# Substitutions in a nanobody against a cupin domain protein

The target was a cupin domain-containing protein from Longimicrobium sp., possibly one domain of it: MKRLSADPPAARAERPSTAVLHDEANVRVIAFHLLPGQQVPPHHSAGTVLVHVVSGTGTLRGDGAEETLGPGESAVYAPGETHSIQCGEGGPLHFLAIISPRPG

The starting nanobody (VHH) was: QVQLVESGGGLVQAGGSLRLSCAASGRTFSSYDMGWFRQAPGKEREFVAAISSSGGSTYYADSVKGRFTISRDNAKNTVYLQMNSLKPEDTAVYYCAASNIGLGGGLLYLFVDYWGQGTQVTVSS

The predicted pose of the binder on its target:
């Protein structure tokens, strides 16, 4: 059993900050910390992507859908689904991206 | 930590070809998205190409599409840039880049974690 950090990576003004919390063949876990005005731009993964919001509010966009998520809420992106995550204006967004299998 | 070392730069006539190599050190090369950027004198560093950690996805700047090809050999911890039909405007220092978050290569331009020292490419008319 490996305990993962609950703390966001330190914020960066010039881009979303990130930390790889876990990386194995079957799964990669990445922590993101976005400031207002930042986003993870539209992109896709070959694997399934679970996004779990730890704190703050984010607008998540996928194929034909847009959802605003807050703490404790999650969304799943299908393989190949284009997705983006926009930080809300009310403060920083901390979320986990759990990607299975490991991207690549 | 990852160290990136570029090679294969040089002087070439317009219309010619060069192949750049980037040797990476580190245990986790196969988990990194890799790519190439370039910087001409007096200009900002710009994205050229990216490749996902497995090599399954590639991305190119519009100015190089159809002329440049990125590839990787994970057994050799090496990424390559084949540059064909070179033009004088391709003259720049070319930098190898790596991202440890491994989002599939499409966002490499935003998430570079490691840079090489660069190799000069000069294309004469």
């Amino acid at each position: 059993m490996k305990r993962l950090s609950a703390d966001p990576p330190a914020a960066r003004a010039e881009r979303p900050s990130t930390a790889v919390l876990h990386d194995e063949a079957n799964v990669r876990v990445i922590a993101f910390h976005l400031l207002p005005g930042q986003q993870v731009p539209p992109h896709h993964s070959a694997g399934t992507v679970l996004v779990h919001v730890v704190s703050g509010t984010g607008t998540l966009r996928g194929d034909g859908a847009e959802e605003t998520l807050g703490p404790g809420e999650s969304a799943v992106y299908a393989p190949g689904e284009t997705h983006s995550i926009q930080c809300g204006e009310g403060g920083p967004l901390h979320f986990l991206a759990i990607i299975s299998p490991r991207p690549g | 930590q990852v160290q990136l070392v570029e090679s294969g730069g040089g002087l070439v006539q317009a219309g010619g070809s060069l192949r750049l190599s980037c040797a990476a050190s580190g245990r986790t090369f196969s988990s990194y998205d890799m790519g190439w950027f370039r910087q001409a004198p007096g200009k900002e560093r710009e994205f050229v190409a990216a490749i996902s950690s497995s090599g399954g996805s590639t991305y190119y700047a519009d100015s190089v599409k159809g002329r440049f090809t990125i590839s990787r050999d994970n057994a050799k911890n090496t990424v390559y840039l084949q540059m064909n039909s070179l033009k004088p405007e391709d003259t720049a220092v070319y930098y190898c880049a790596a991202s440890n978050i491994g989002l599939g290569g499409g966002l490499l331009y935003l998430f570079v974690d490691y840079w090489g020292q660069g190799t000069q490419v000069t294309v004469s008319s």

The site comprised target strand residues T18, R28, I30, F32, Q39, V40 and I99, and loop residues R12, R15, P16, P41 to H44, and R102 to G104. The nanobody's CDR2 met the target's last residue, G104, while CDR3 made the other contacts. Numbering is sequential along each chain, not by an antibody scheme.

All structures and binding effects described here were computed, not measured. Each variant changed one nanobody residue in the current lead, initially the starting design, and was compared with that lead.

## Variant 1: S52→Q

S52 in CDR2 packed against target G104 and hydrogen-bonded to its backbone. Glutamine was predicted to weaken binding. No reliable pose emerged, and the longer side chain may have crowded this close approach.

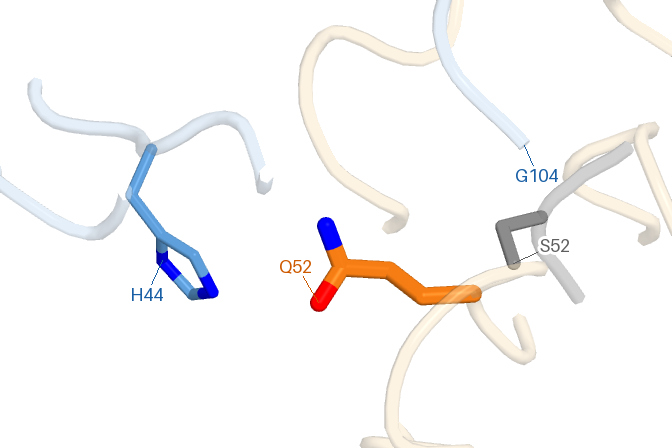
S52→Q near target H44 and G104, with the old side chain gray, the new one orange and target residues blue. Throughout, dashed lines are the polar contacts of just the one model drawn; the description keeps to bonds found in a majority of the models.

## Variant 2: S52→K

The same serine, beside target G104, became lysine. Predicted affinity was far lower, and the complex could not be modelled with confidence. Length was again a plausible problem, perhaps compounded by positive charge near an arginine-rich site.

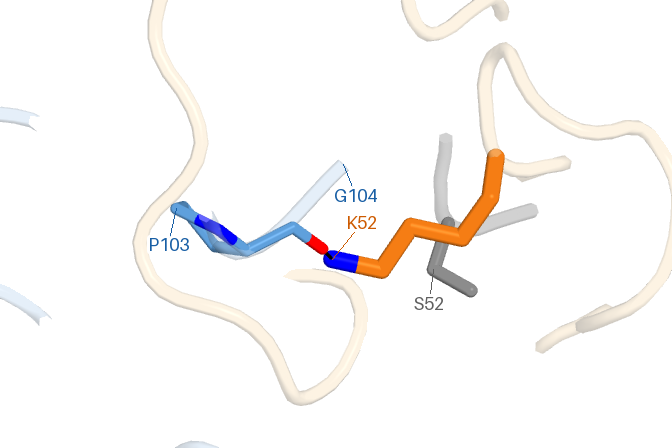
S52→K with target P103 and G104.

## Variant 3: L103→V

L103 in CDR3 rested on target F32. With valine, predicted affinity was about the same, so the starting design remained the lead. The shorter side chain only grazed target I30, F32, H43 and P103, but nanobody I101 gained packing against target R15, which may have compensated.

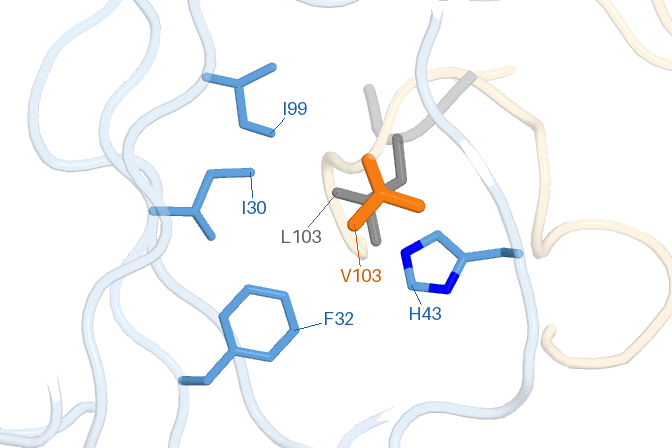
L103→V with target I30, F32, H43 and I99.

## Variant 4: N100→G

N100 in CDR3 made only glancing contact with target V20. Glycine was predicted to strengthen binding, and this variant became the current lead.

G100 formed a backbone hydrogen bond to target T18, while nanobody I101 stopped packing on that residue. Glycine permits backbone angles that other residues disfavor, which probably let the loop settle against the target strand.

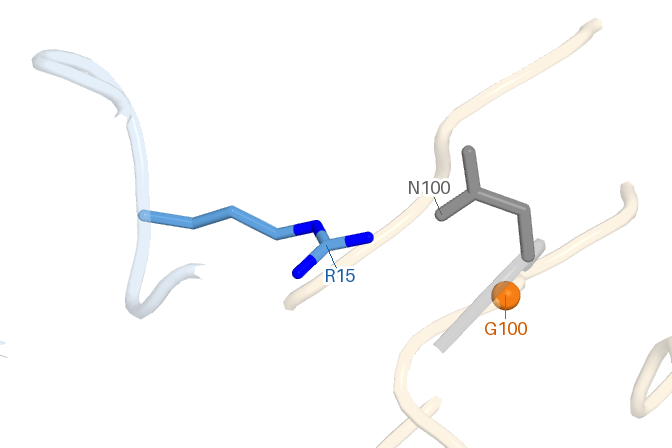
N100→G near target R15, with the earlier nanobody laid onto the variant's pose.

## Variant 5: I101→E

In the current lead, I101 made a backbone hydrogen bond to target T18. Glutamate was predicted to weaken binding greatly and gave no dependable pose. The earlier contact does not explain this, since glutamate has the same backbone groups. Isoleucine's hydrophobic, branched side chain may have helped shape the loop.

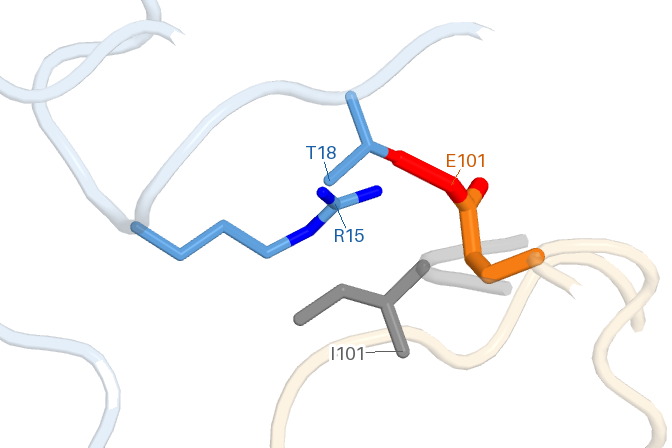
I101→E with target R15 and T18.

## Variant 6: F111→M

F111 in CDR3 lay against target R15, P16 and P41. Methionine brought a large drop in predicted affinity and left the pose uncertain. Although hydrophobic, it lacks the rigid aromatic face that typically stacks well on proline and arginine.

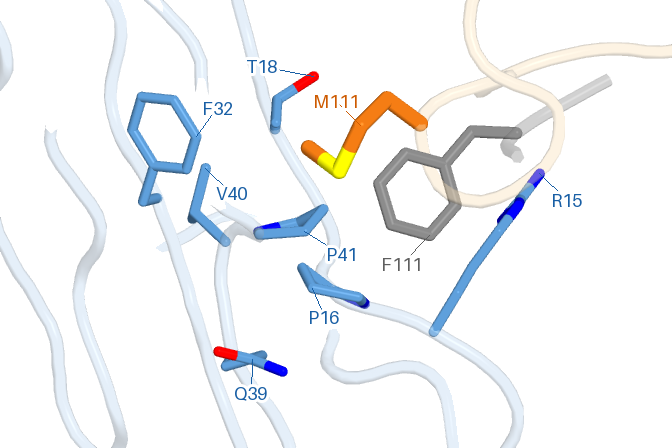
F111→M with target R15, P16, T18, F32, Q39, V40 and P41.

## Variant 7: F111→N

Asparagine next replaced the ring that covered target R15, P16 and P41. Predicted binding was much weaker, with no trustworthy pose. Taken with methionine, this small polar residue suggested that the patch favored a broad aromatic surface.

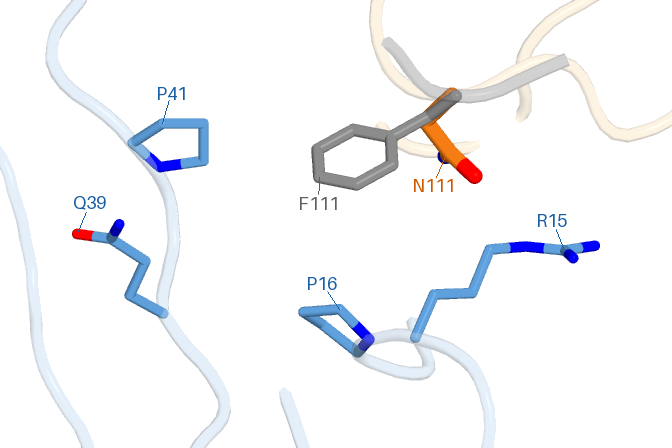
F111→N with target R15, P16, Q39 and P41.

## Variant 8: S52→K

Lysine was tried in the lead carrying G100, where S52 still packed on target G104. Predicted affinity again fell sharply, and no convincing complex formed in the model. The change in CDR3 had apparently done nothing to accommodate a long side chain here.

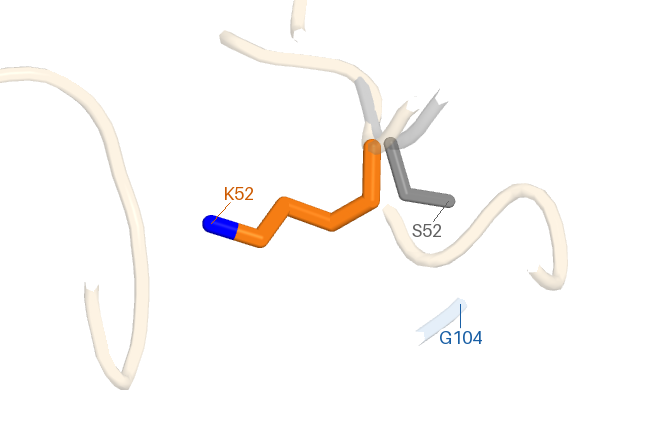
S52→K near target G104, with the variant laid onto the lead's pose.

## Variant 9: L107→F

L107 in CDR3 nestled against target P41 and H43. Phenylalanine was predicted to weaken binding markedly. The pose was unresolved, but a wider, stiffer ring may not have fitted the space that leucine occupied.

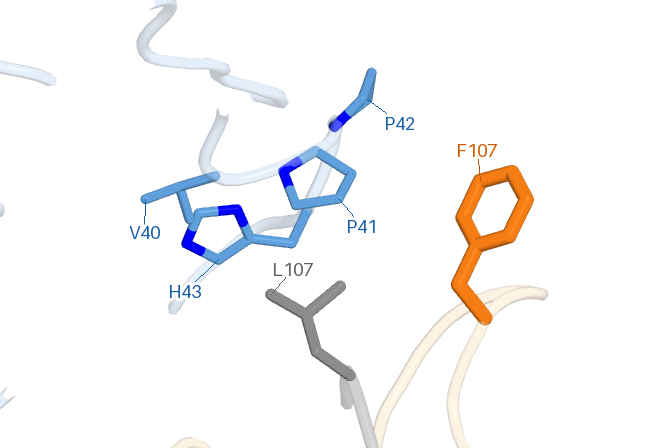
L107→F with target V40, P41, P42 and H43, the variant laid onto the lead's pose.

## Variant 10: D113→G

D113 in CDR3 formed salt bridges with target R12 and R15. With glycine, predicted affinity was far lower and the nanobody had no well-defined placement. Removing the carboxylate left those arginines without their charged partner, and the extra flexibility may also have loosened the loop.

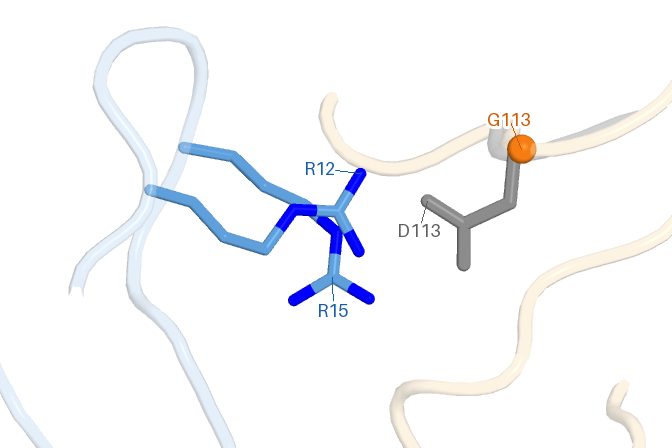
D113→G with target R12 and R15, the variant laid onto the lead's pose.

## Variant 11: L103→V

Valine was revisited in the lead carrying G100, where L103 still rested on target F32. This time it was predicted to weaken binding greatly, and no reliable pose was found. The resettled loop may have depended more on leucine's reach. A substitution tolerated in one background need not be tolerated in another.

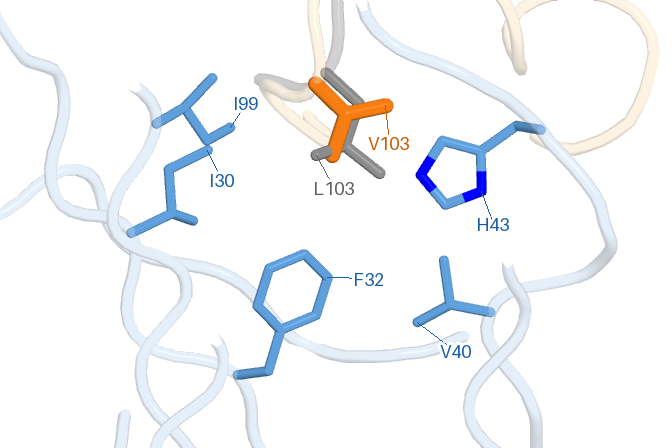
L103→V with target I30, F32, V40, H43 and I99.

## Variant 12: L107→A

The leucine against target P41 and H43 was shortened to alanine. Predicted affinity dropped steeply, and the binding mode was uncertain. A methyl group was probably too small to cover those rings.

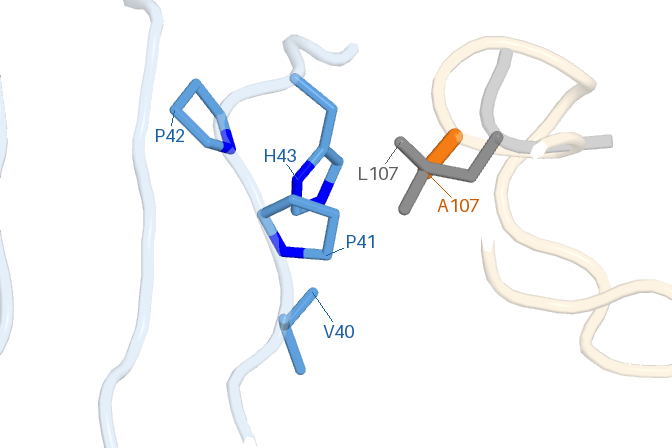
L107→A with target V40, P41, P42 and H43.

## Variant 13: L107→D

Aspartate then took leucine's place beside target P41 and H43. The model predicted much weaker binding and offered no credible pose. Burying a charge against proline is costly. Together, the substitutions here suggested a need for both leucine's size and its nonpolar character.

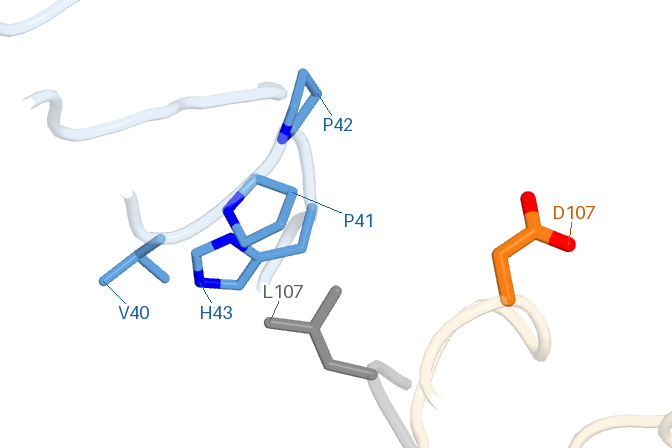
L107→D with target V40, P41, P42 and H43, the variant laid onto the lead's pose.

## Variant 14: G102→D

G102 in CDR3 hydrogen-bonded through its backbone to target R28. Aspartate gave a far lower predicted affinity, without a dependable pose. Despite the opposite charge nearby, the loop may have needed glycine's compactness or backbone freedom.

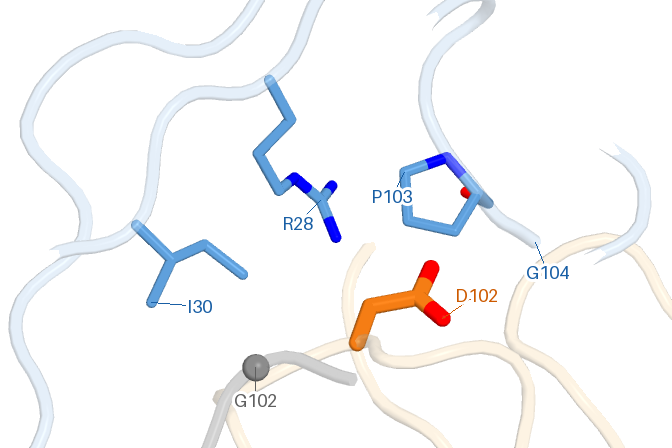
G102→D with target R28, I30, P103 and G104.

## Variant 15: S53→R

S53 in CDR2 lightly brushed target R28. Arginine was predicted to weaken binding substantially.

R53 sat close to the like-charged R28, and the pose shifted. Nanobody G100 and I101 lost their backbone hydrogen bonds to target T18, and F111 came off target P41. Repulsion in CDR2, perhaps with added bulk, seemed to have disturbed CDR3 as well.

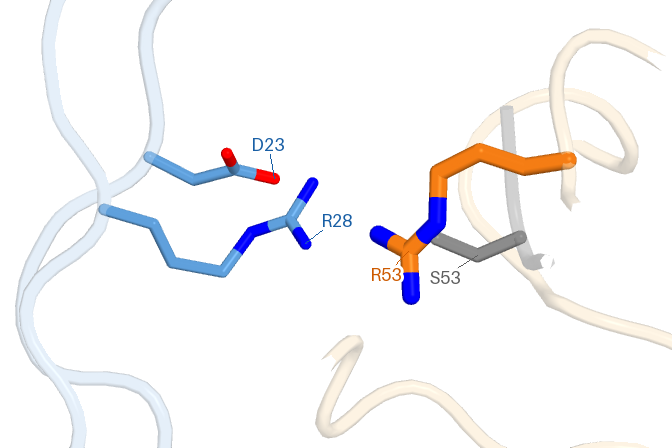
S53→R with target D23 and R28.

## Variant 16: G106→I

G106 in CDR3 had no consistent contact with the target. Isoleucine raised predicted affinity greatly, and this variant, retaining G100, became the current lead.

I106 packed against target H43 and H44. It probably extended the nonpolar contact made by neighboring L107, and its branched side chain may also have steadied a glycine-rich stretch.

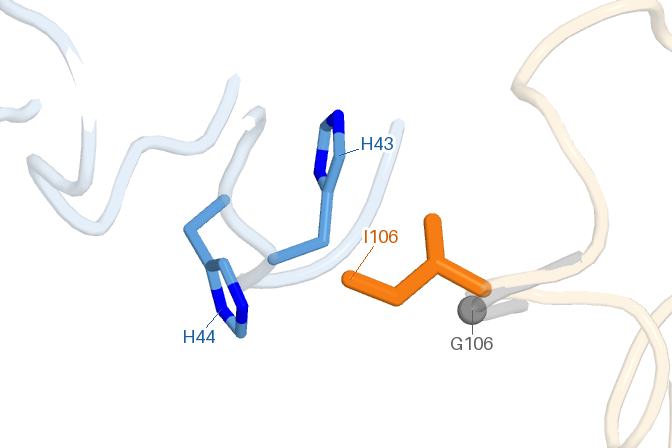
G106→I with target H43 and H44.

## Variant 17: S52→G

S52, still packed against target G104, was changed to glycine. Predicted affinity was higher, and the substitution joined G100 and I106 in the current lead.

G52 itself scarcely contacted the target, but nanobody S54, G55 and G56 gained backbone-to-backbone hydrogen bonds with target G104. Removing the side chain probably let CDR2 close around the chain end, consistent with the poor results for the longer glutamine and lysine.

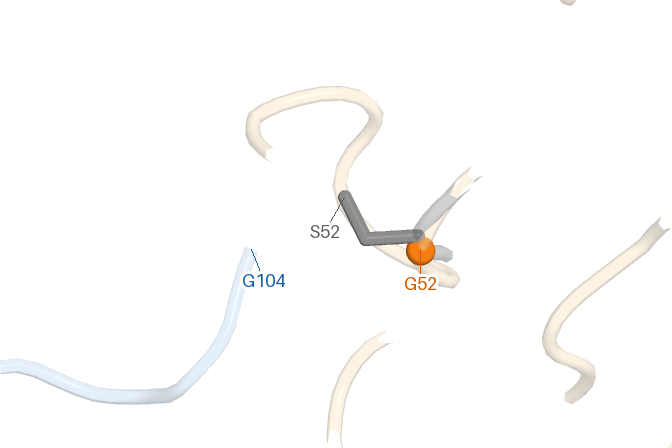
S52→G with target G104.

## Variant 18: L103→I

L103 now packed on both F32 and H43 of the target. Its isomer isoleucine was predicted to weaken binding greatly, and the lead was unchanged.

I103 only skimmed target I30, F32, H43 and P103, as valine had in the starting background. Both branch next to the backbone, so leucine's more distant branch probably reached this surface better.

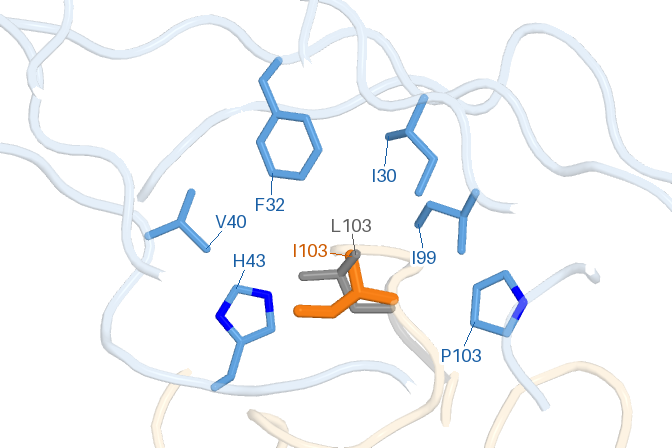
L103→I with target I30, F32, V40, H43, I99 and P103.

## The final design

The best design overall was variant 17, carrying S52→G, N100→G and G106→I. Its predicted affinity was far higher than that of the starting design, and its interface was modelled with confidence.

Its sequence was: QVQLVESGGGLVQAGGSLRLSCAASGRTFSSYDMGWFRQAPGKEREFVAAIGSSGGSTYYADSVKGRFTISRDNAKNTVYLQMNSLKPEDTAVYYCAASGIGLGGILLYLFVDYWGQGTQVTVSS

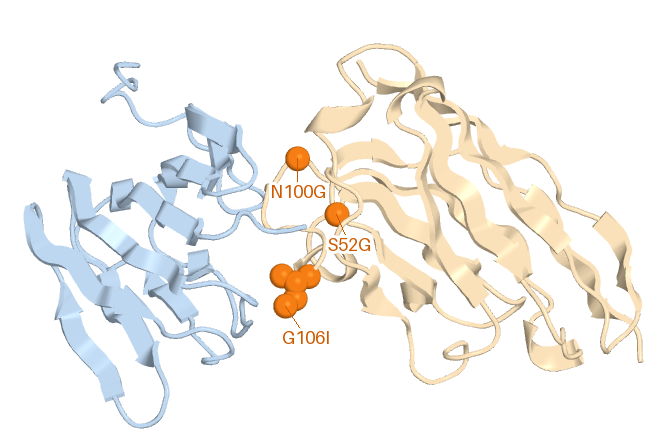
The whole final complex, with the target pale blue, the nanobody pale orange and side chains that differ from the start as orange spheres.

## What this target wants from a binder

The predictions favored small residues where the nanobody's backbone approached the target. Glycine at 52 accompanied hydrogen bonding from residues 53 to 56 to target G104, and S53 also hydrogen-bonded to target R28. In CDR3, G100 and I101 bonded through their backbones to target T18, and G102 to target R28.

Elsewhere they favored nonpolar side chains of particular shapes: L103 on target F32 and H43, I106 on H43 and H44, L107 on P41 and H43, and aromatic F111 on R15, P16 and P41. Nanobody L110 also covered target P41 but was never varied. Acidic D113 complemented target R12 and R15.

The predictions argued against long side chains at 52, arginine at 53, and acidic residues at 101, 102 or 107, despite the site's many arginines. They also disfavored losing the ring at 111 or the carboxylate at 113, resizing L107, and placing valine or isoleucine at 103 in designs carrying G100.